Designing a minibinder for a DUF302 domain-containing protein

The target is a DUF302 domain-containing protein: MAVIDHGANAKKVGLELPATQLIIFGKPEVGTKLMQAKRTVAIDLPQKMLIWDEGGKTKVAYNDPKVLLARHGAEVPAPMVAKITGLLSKLATGDEQ

The starting minibinder is: SPDVRVPEVSRAQAQALMALILILFAGREPSRETARMLERIFGEGGEEARREFLRLLESLFADADDADDRERLERALRFYREVLRRVRRRERRR

Modelled complex:
Amino acid sequence: MAVIDHGANAKKVGLELPATQLIIFGKPEVGTKLMQAKRTVAIDLPQKMLIWDEGGKTKVAYNDPKVLLARHGAEVPAPMVAKITGLLSKLATGDEQ
Amino acid sequence: SPDVRVPEVSRAQAQALMALILILFAGREPSRETARMLERIFGEGGEEARREFLRLLESLFADADDADDRERLERALRFYREVLRRVRRRERRR
């Protein structure tokens, strides 16, 4: 698990960027199963969420796991994909989608 | 569906989700750095961020379907309580 503060990094080089933080997280048990299905998925793991300030509003972004896995041709059981997607959606909004 | 999902959230929701991720993925013994980050989040976010955190945690308990997931959530709740005690002590010093 790691936090990258893009706003702080921008300030270090004299550039302006409103508050922007990336949090990188995951369980090895889940990540390993995804990488076993298709090793190249590892370049996009662990999962991550971007949290930033835009126009006085707070926003969150994350990669859709279904699209991410499809991009790599990773064949992962649908219930597992739904569980990962549900967790990310719930963390971001409090609702499963 | 879109490649990148971009839901809109309140500031309290964003603080709560960051705190929840930090706690859930900290392992069994969260680092001092992680604890300090949590103290900042719950100190700066106040009661609104704390309420949102507990709402998210309760939602995850409702969906927990095995003992390992439930144990992890119980550990997260215990660590939250420890962090909150430290935050409230600092608030009382003011």
């Amino acid at each position: 698990m790691a936090v990258i503060d893009h706003g702080a990094n921008a300030k270090k080089v004299g550039l302006e960027l409103p508050a922007t933080q990336l949090i990188i997280f995951g369980k090895p048990e889940v990540g390993t199963k995804l990488m076993q299905a298709k090793r190249t998925v590892a370049i996009d793991l662990p999962q991550k969420m971007l949290i930033w300030d835009e126009g006085g509003k707070t926003k969150v972004a994350y990669n859709d796991p279904k699209v991410l896995l499809a991009r790599h041709g990773a064949e992962v059981p649908a219930p597992m994909v739904a569980k990962i997607t549900g967790l990310l959606s719930k963390l971001a909004t409090g609702d499963e989608q | 569906s879109p490649d990148v999902r971009v839901p809109e959230v309140s500031r309290a929701q964003a603080q709560a989700l960051m705190a929840l991720i930090l706690i859930l993925f900290a392992g069994r013994e969260p680092s001092r750095e992680t604890a300090r980050m949590l103290e900042r989040i719950f100190g700066e976010g106040g009661e609104e961020a704390r309420r949102e955190f507990l709402r998210l945690l309760e939602s995850l308990f409702a969906d927990a379907d095995d003992a390992d997931d439930r144990e992890r959530l119980e550990r997260a709740l215990r660590f939250y309580r420890e962090v909150l005690r430290r935050v409230r002590r600092r608030e009382r010093r003011r």

All structures and binding outcomes here are computational predictions, and none has been measured.

Our model estimates that Pro7→Tyr/Arg72→Ala greatly boosts binding. On the binder's strand, Tyr7 keeps proline's backbone hydrogen bond to target Val60, while adding a hydrogen bond to target Tyr62 and contact with target Ala92. In the fourth helix, Ala72 removes a positive charge beside target Lys27. A fuller fit and less repulsion may both contribute, and both changes are carried forward.

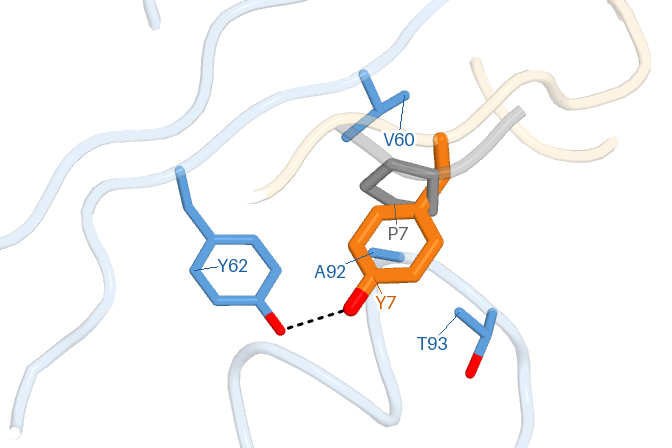
Pro7→Tyr is shown with the old side chain in gray, the new one in orange, and target Val60, Tyr62, Ala92 and Thr93 in blue. In every panel, a dashed line is a polar contact in that particular model; some don't hold up in repeat predictions, and the text doesn't count them.

All told, the Leu56→Ile/Ser59→Ala variant is predicted to bind much like the best design so far. In the binder's third helix, residue 56 shifts from target Lys90 and Leu91 to Gly94, while Ala59 rests against Lys90 without serine's hydrogen bond. The exchanges appear to balance, and neither change is kept.

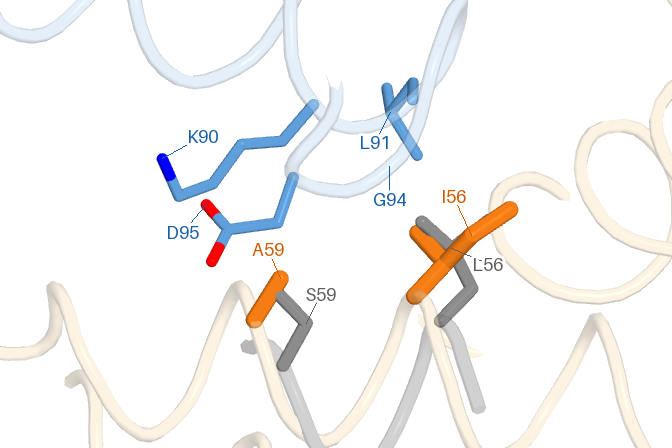
Leu56→Ile/Ser59→Ala is shown with target Lys90, Leu91, Gly94 and Asp95.

The Glu39→Val/Glu44→Arg variant is modelled as about as good a binder as the best design so far. Neither position, both in the second helix, has a lasting contact with the target before or after, which probably explains the tolerance. Both glutamates stay.

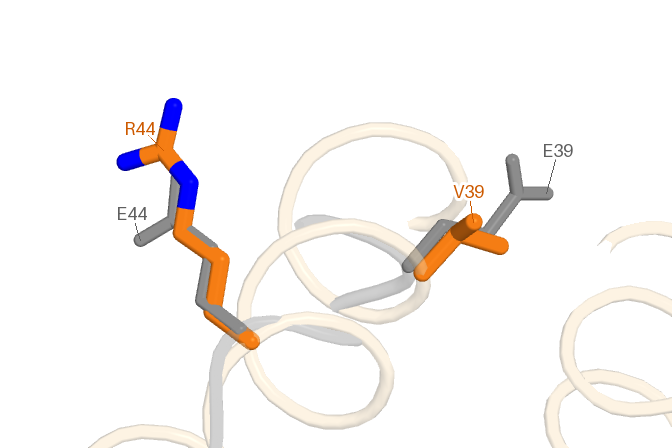
Glu39→Val/Glu44→Arg has no target residue near enough to draw.

The Gln13→Asn/Ser59→Ala/Leu60→Val form is expected to grip the target more tightly. In the binder's first helix, Gln13 only grazes target Thr93, whereas the shorter Asn13 hydrogen-bonds to the backbone of target Ala92. Binder Val60 extends leucine's contact with target Lys90 to the hydrophobic Leu87 and Leu91. Binder Ala59 loses its hydroxyl but makes a backbone hydrogen bond with Lys90 and meets target Gly94. No change can be credited alone, and all three are kept.

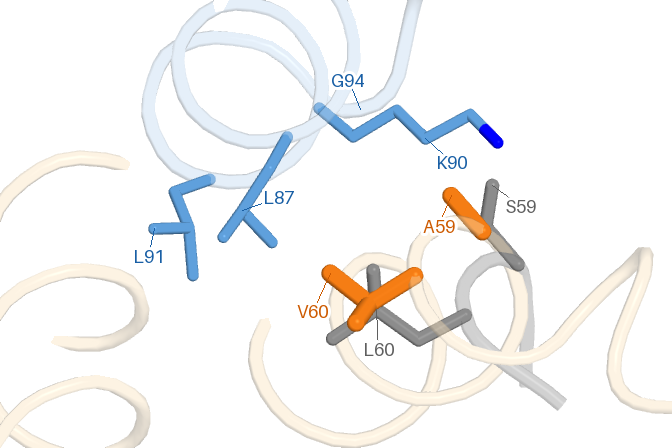
Leu60→Val and Ser59→Ala are shown with target Leu87, Lys90, Leu91 and Gly94.

After Val4→Arg/Glu33→Arg, the predicted affinity is about the same. Strand residue 4 only brushes the target around Tyr62 and Asn63 in either form, and Arg33 in the second helix just reaches target Val3. Such light contacts seem to add little, and the variant is set aside.

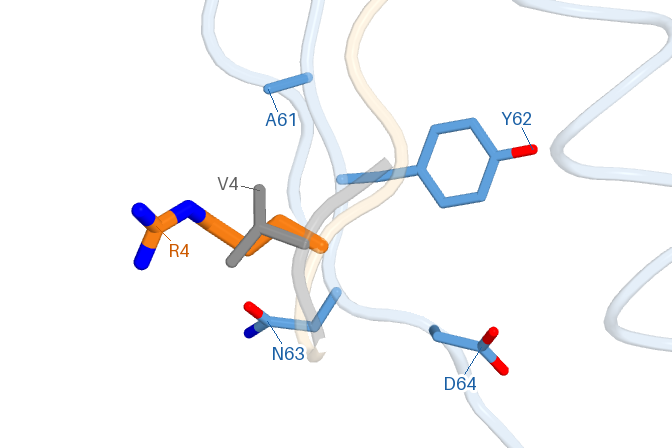
Val4→Arg is shown with target Ala61, Tyr62, Asn63 and Asp64.

Our model estimates that Val4→Arg/Leu17→Ala boosts binding. Binder Arg4 now lies against target Tyr62 and Asn63. In the first helix, Ala17 gives up leucine's packing against target Ile51, Val60 and Ala92, but binder Met18 gains target Val3 and binder Ile21 gains target Met49. Since Arg4 brings no gain in the preceding variant, the smaller residue 17 may be letting its neighbours settle, though it is never tested alone. Both changes are kept.

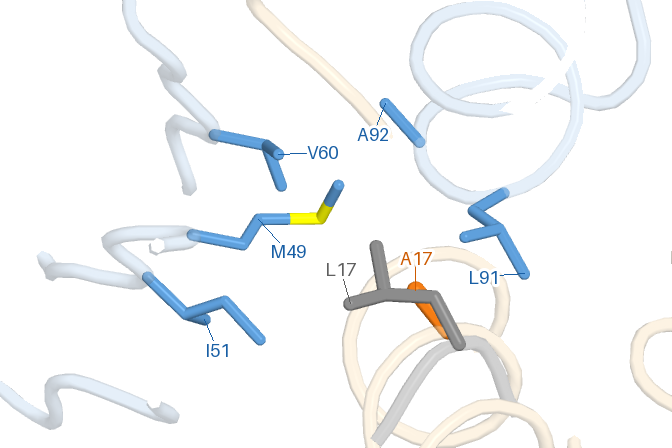
Leu17→Ala is shown with target Met49, Ile51, Val60, Leu91 and Ala92.

Overall, the Asn13→Gln/Ala26→Ser variant is predicted to bind more weakly. Binder Gln13 retains the hydrogen bond to target Ala92 and adds contact with Thr93, while loop residue 26 still only skims target Met1. These contacts do not explain the decline, and the variant is dropped.

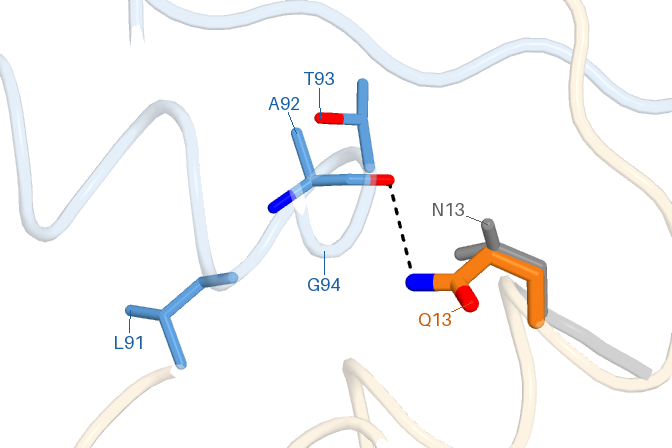
Asn13→Gln is shown with target Leu91, Ala92, Thr93 and Gly94.

The Leu20→Val/Leu22→Val variant is modelled as a worse binder than the best design so far. In the first helix, Val20 still meets target Leu91, but Val22 loses target Ile23 and keeps only Met1. Valine's shorter reach and lower helix propensity may both matter. The leucines stay.

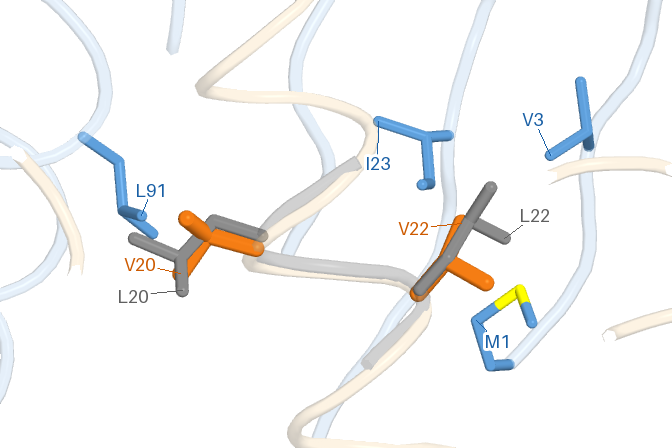
Leu20→Val/Leu22→Val is shown with target Met1, Val3, Ile23 and Leu91.

The Glu8→Arg/Met18→Lys form is expected to grip about as tightly. On the strand, Arg8 still touches target Lys57 but now shares its charge. In the first helix, Lys18 loses methionine's contact with target Ile51 and hydrogen-bonds to target Gln21, perhaps offsetting the costs. Neither change is kept.

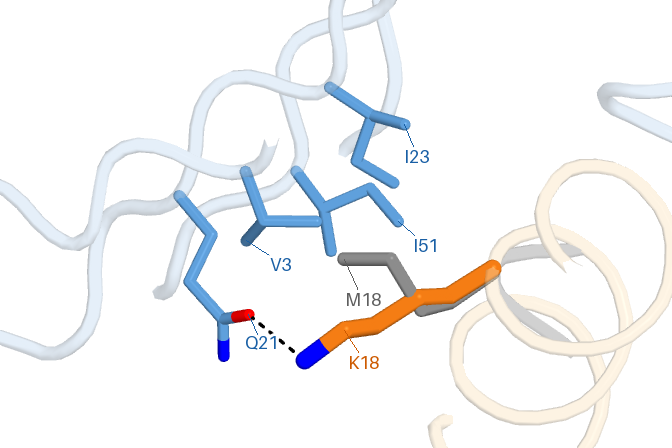
Met18→Lys is shown with target Val3, Gln21, Ile23 and Ile51.

After Asn13→His/Ile21→Pro, the computed affinity is much lower. Binder His13 hydrogen-bonds to the target backbone at Leu91 as well as Ala92, while Pro21 loses isoleucine's contact with target Met49. Proline lacks the amide hydrogen that a helix needs, so distortion of the first helix is a plausible cause. The variant is discarded.

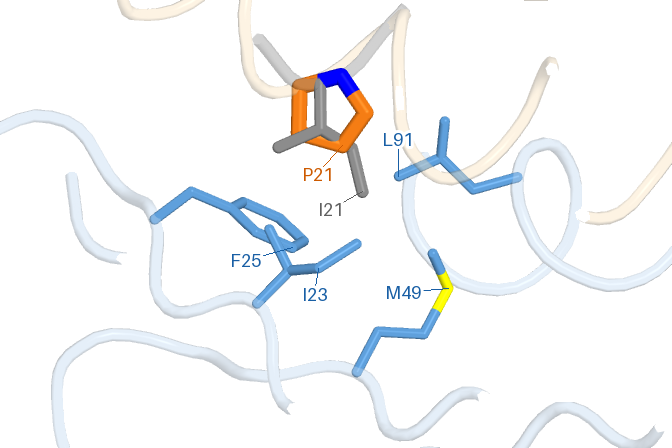
Ile21→Pro is shown with target Ile23, Phe25, Met49 and Leu91.

Our model estimates that Phe25→Leu/Ala26→Gln sharply diminishes binding. At the end of the first helix, binder Phe25 lies against target Phe25, Gly26 and Lys27. Leucine loses the last two and touches target Met1, which binder residue 26 still scarcely reaches. A flat ring may cover this target loop better, although the glutamine could share the blame. Neither change is kept.

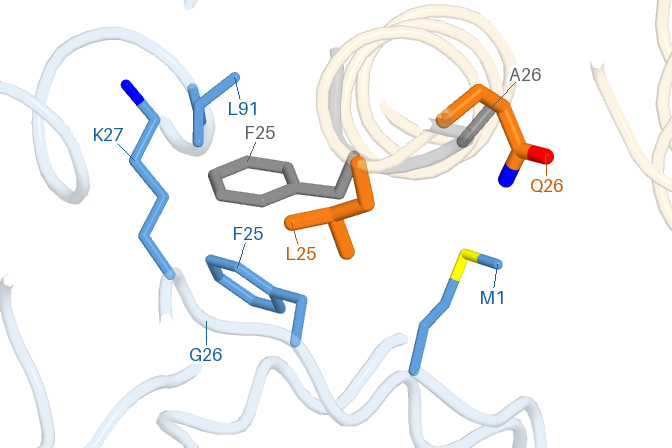
Phe25→Leu/Ala26→Gln is shown with target Met1, Phe25, Gly26, Lys27 and Leu91.

All told, the Tyr7→Phe/Ile21→Phe variant is predicted to bind far more weakly. Without its hydroxyl, binder residue 7 loses the hydrogen bond to target Tyr62, along with its contact with Ala92. Binder Phe21 keeps target Ile23 and Phe25 but loses Met49 and Leu91, suggesting a poor fit for the ring. Either change could dominate, and both are dropped.

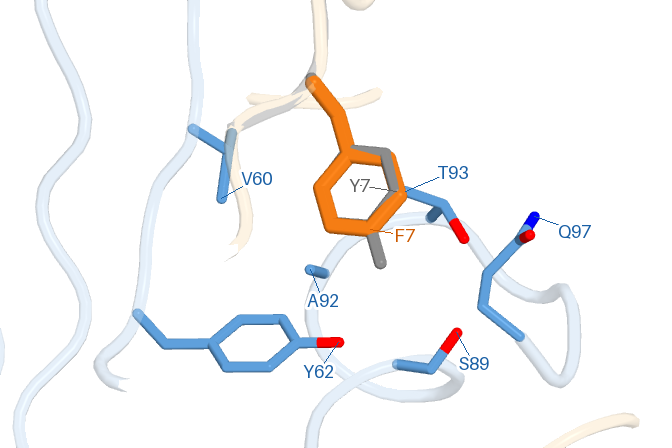
Tyr7→Phe is shown with target Val60, Tyr62, Ala92, Thr93 and Gln97.

The Arg5→Gln/Leu56→Ile variant is modelled as roughly equal to the best design so far. Binder Gln5 loses the salt bridge to target Asp64 but preserves the backbone bond to Tyr62, which may matter more. Binder residue 56 moves from target Thr93 to Leu91. The changes are not adopted.

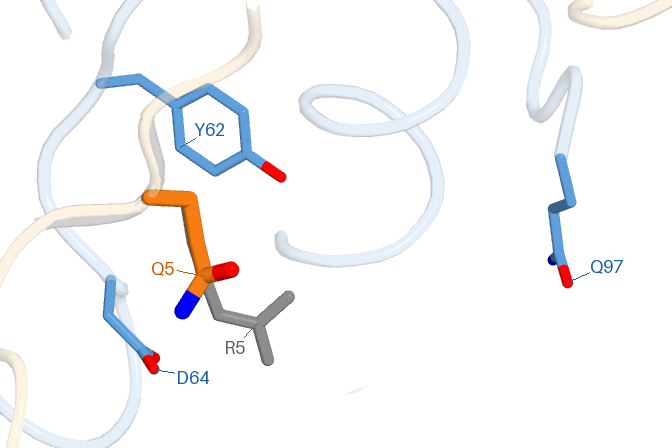
Arg5→Gln is shown with target Tyr62, Asp64 and Gln97.

The Arg4→Ile/Arg5→Val form is expected to hold the target about as tightly. Binder Ile4 keeps target Asn63 but loses Tyr62, and Val5 retains its backbone pairing without the salt bridge. Beta-branched residues suit strands, which may compensate. Both arginines stay.

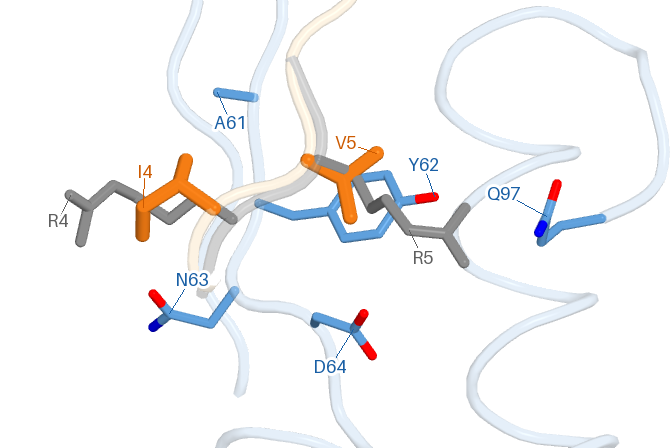
Arg4→Ile/Arg5→Val is shown with target Ala61, Tyr62, Asn63, Asp64 and Gln97.

After Asp3→Phe/Val6→Pro/Ala14→Met, the predicted affinity is much lower. In the binder's opening loop, Phe3 touches target Asn63 but loses the backbone bond to Asp64. Binder Pro6 keeps target Trp52 but loses Ala61, and neighbouring Arg5 loses its backbone bond to target Tyr62. Disrupted strand pairing probably outweighs the new packing of first-helix Met14 against target Ile51 and Val60. The variant is discarded.

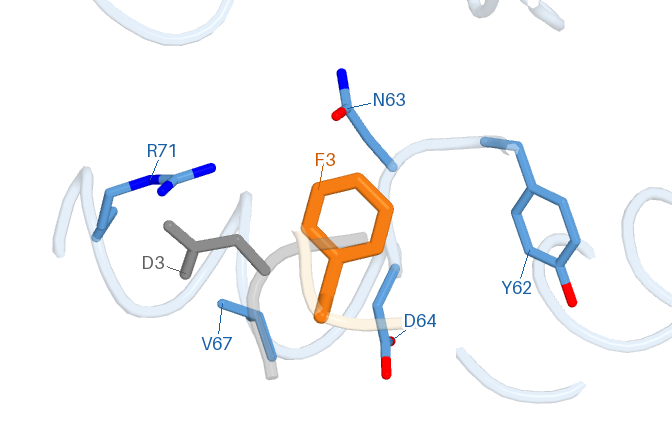
Asp3→Phe is shown with target Tyr62, Asn63, Asp64, Val67 and Arg71.

Our model estimates that Asp3→Glu/Arg5→Glu leaves binding essentially unchanged. Binder Glu3 reaches target Val67 and forms a salt bridge with Arg71, while binder Glu5 turns attraction to target Asp64 into repulsion. Both backbone bonds survive, and the charge effects may cancel. Neither change is kept.

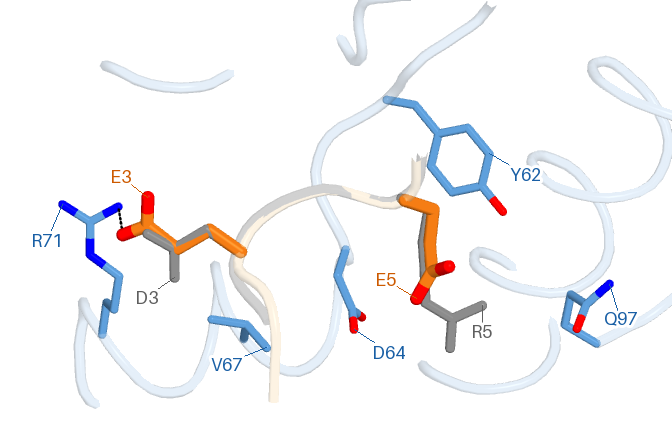
Asp3→Glu/Arg5→Glu is shown with target Tyr62, Asp64, Val67, Arg71 and Gln97.

The best design overall carries Val4→Arg/Pro7→Tyr/Gln13→Asn/Leu17→Ala/Ser59→Ala/Leu60→Val/Arg72→Ala. Its interface is modelled with confidence, and it is predicted to bind far better than the starting design.

Its sequence is: SPDRRVYEVSRANAQAAMALILILFAGREPSRETARMLERIFGEGGEEARREFLRLLEAVFADADDADDREALERALRFYREVLRRVRRRERRR

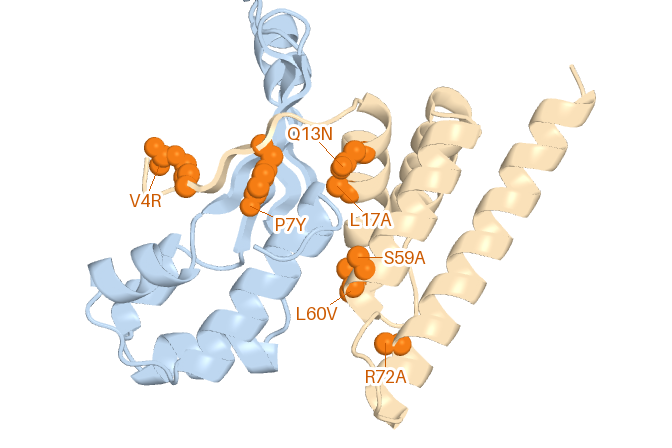
The final complex is shown with the target in pale blue, the binder in pale orange and the changed side chains as orange spheres.

The predictions favor a binder whose residues 3, 5, 7 and 9 pair through the backbone with target Asp64, Tyr62, Val60 and Thr58. Side chains can vary at binder positions 4 and 5, whereas position 7 appears to prefer tyrosine, whose hydroxyl can bond to target Tyr62.

In the first helix, they favor hydrophobic residues of the appropriate shape: Leu20, Ile21 and Leu22 over target Ile23, Met49 and Leu91, and aromatic Phe25 against the target's Gly26 loop, together with a small Ala17 and a short, polar Asn13. Farther along the binder, the favored combination has a small Ala59, Val60 against the target helix bearing Leu87 and Leu91, and no positive charge at position 72 beside target Lys27.

Because the changes come in groups, these preferences remain inferences. With that caution, the predictions argue against proline at binder position 6 or 21, a bulky ring at 21, shortening both leucines at 20 and 22, and removing the ring at 25.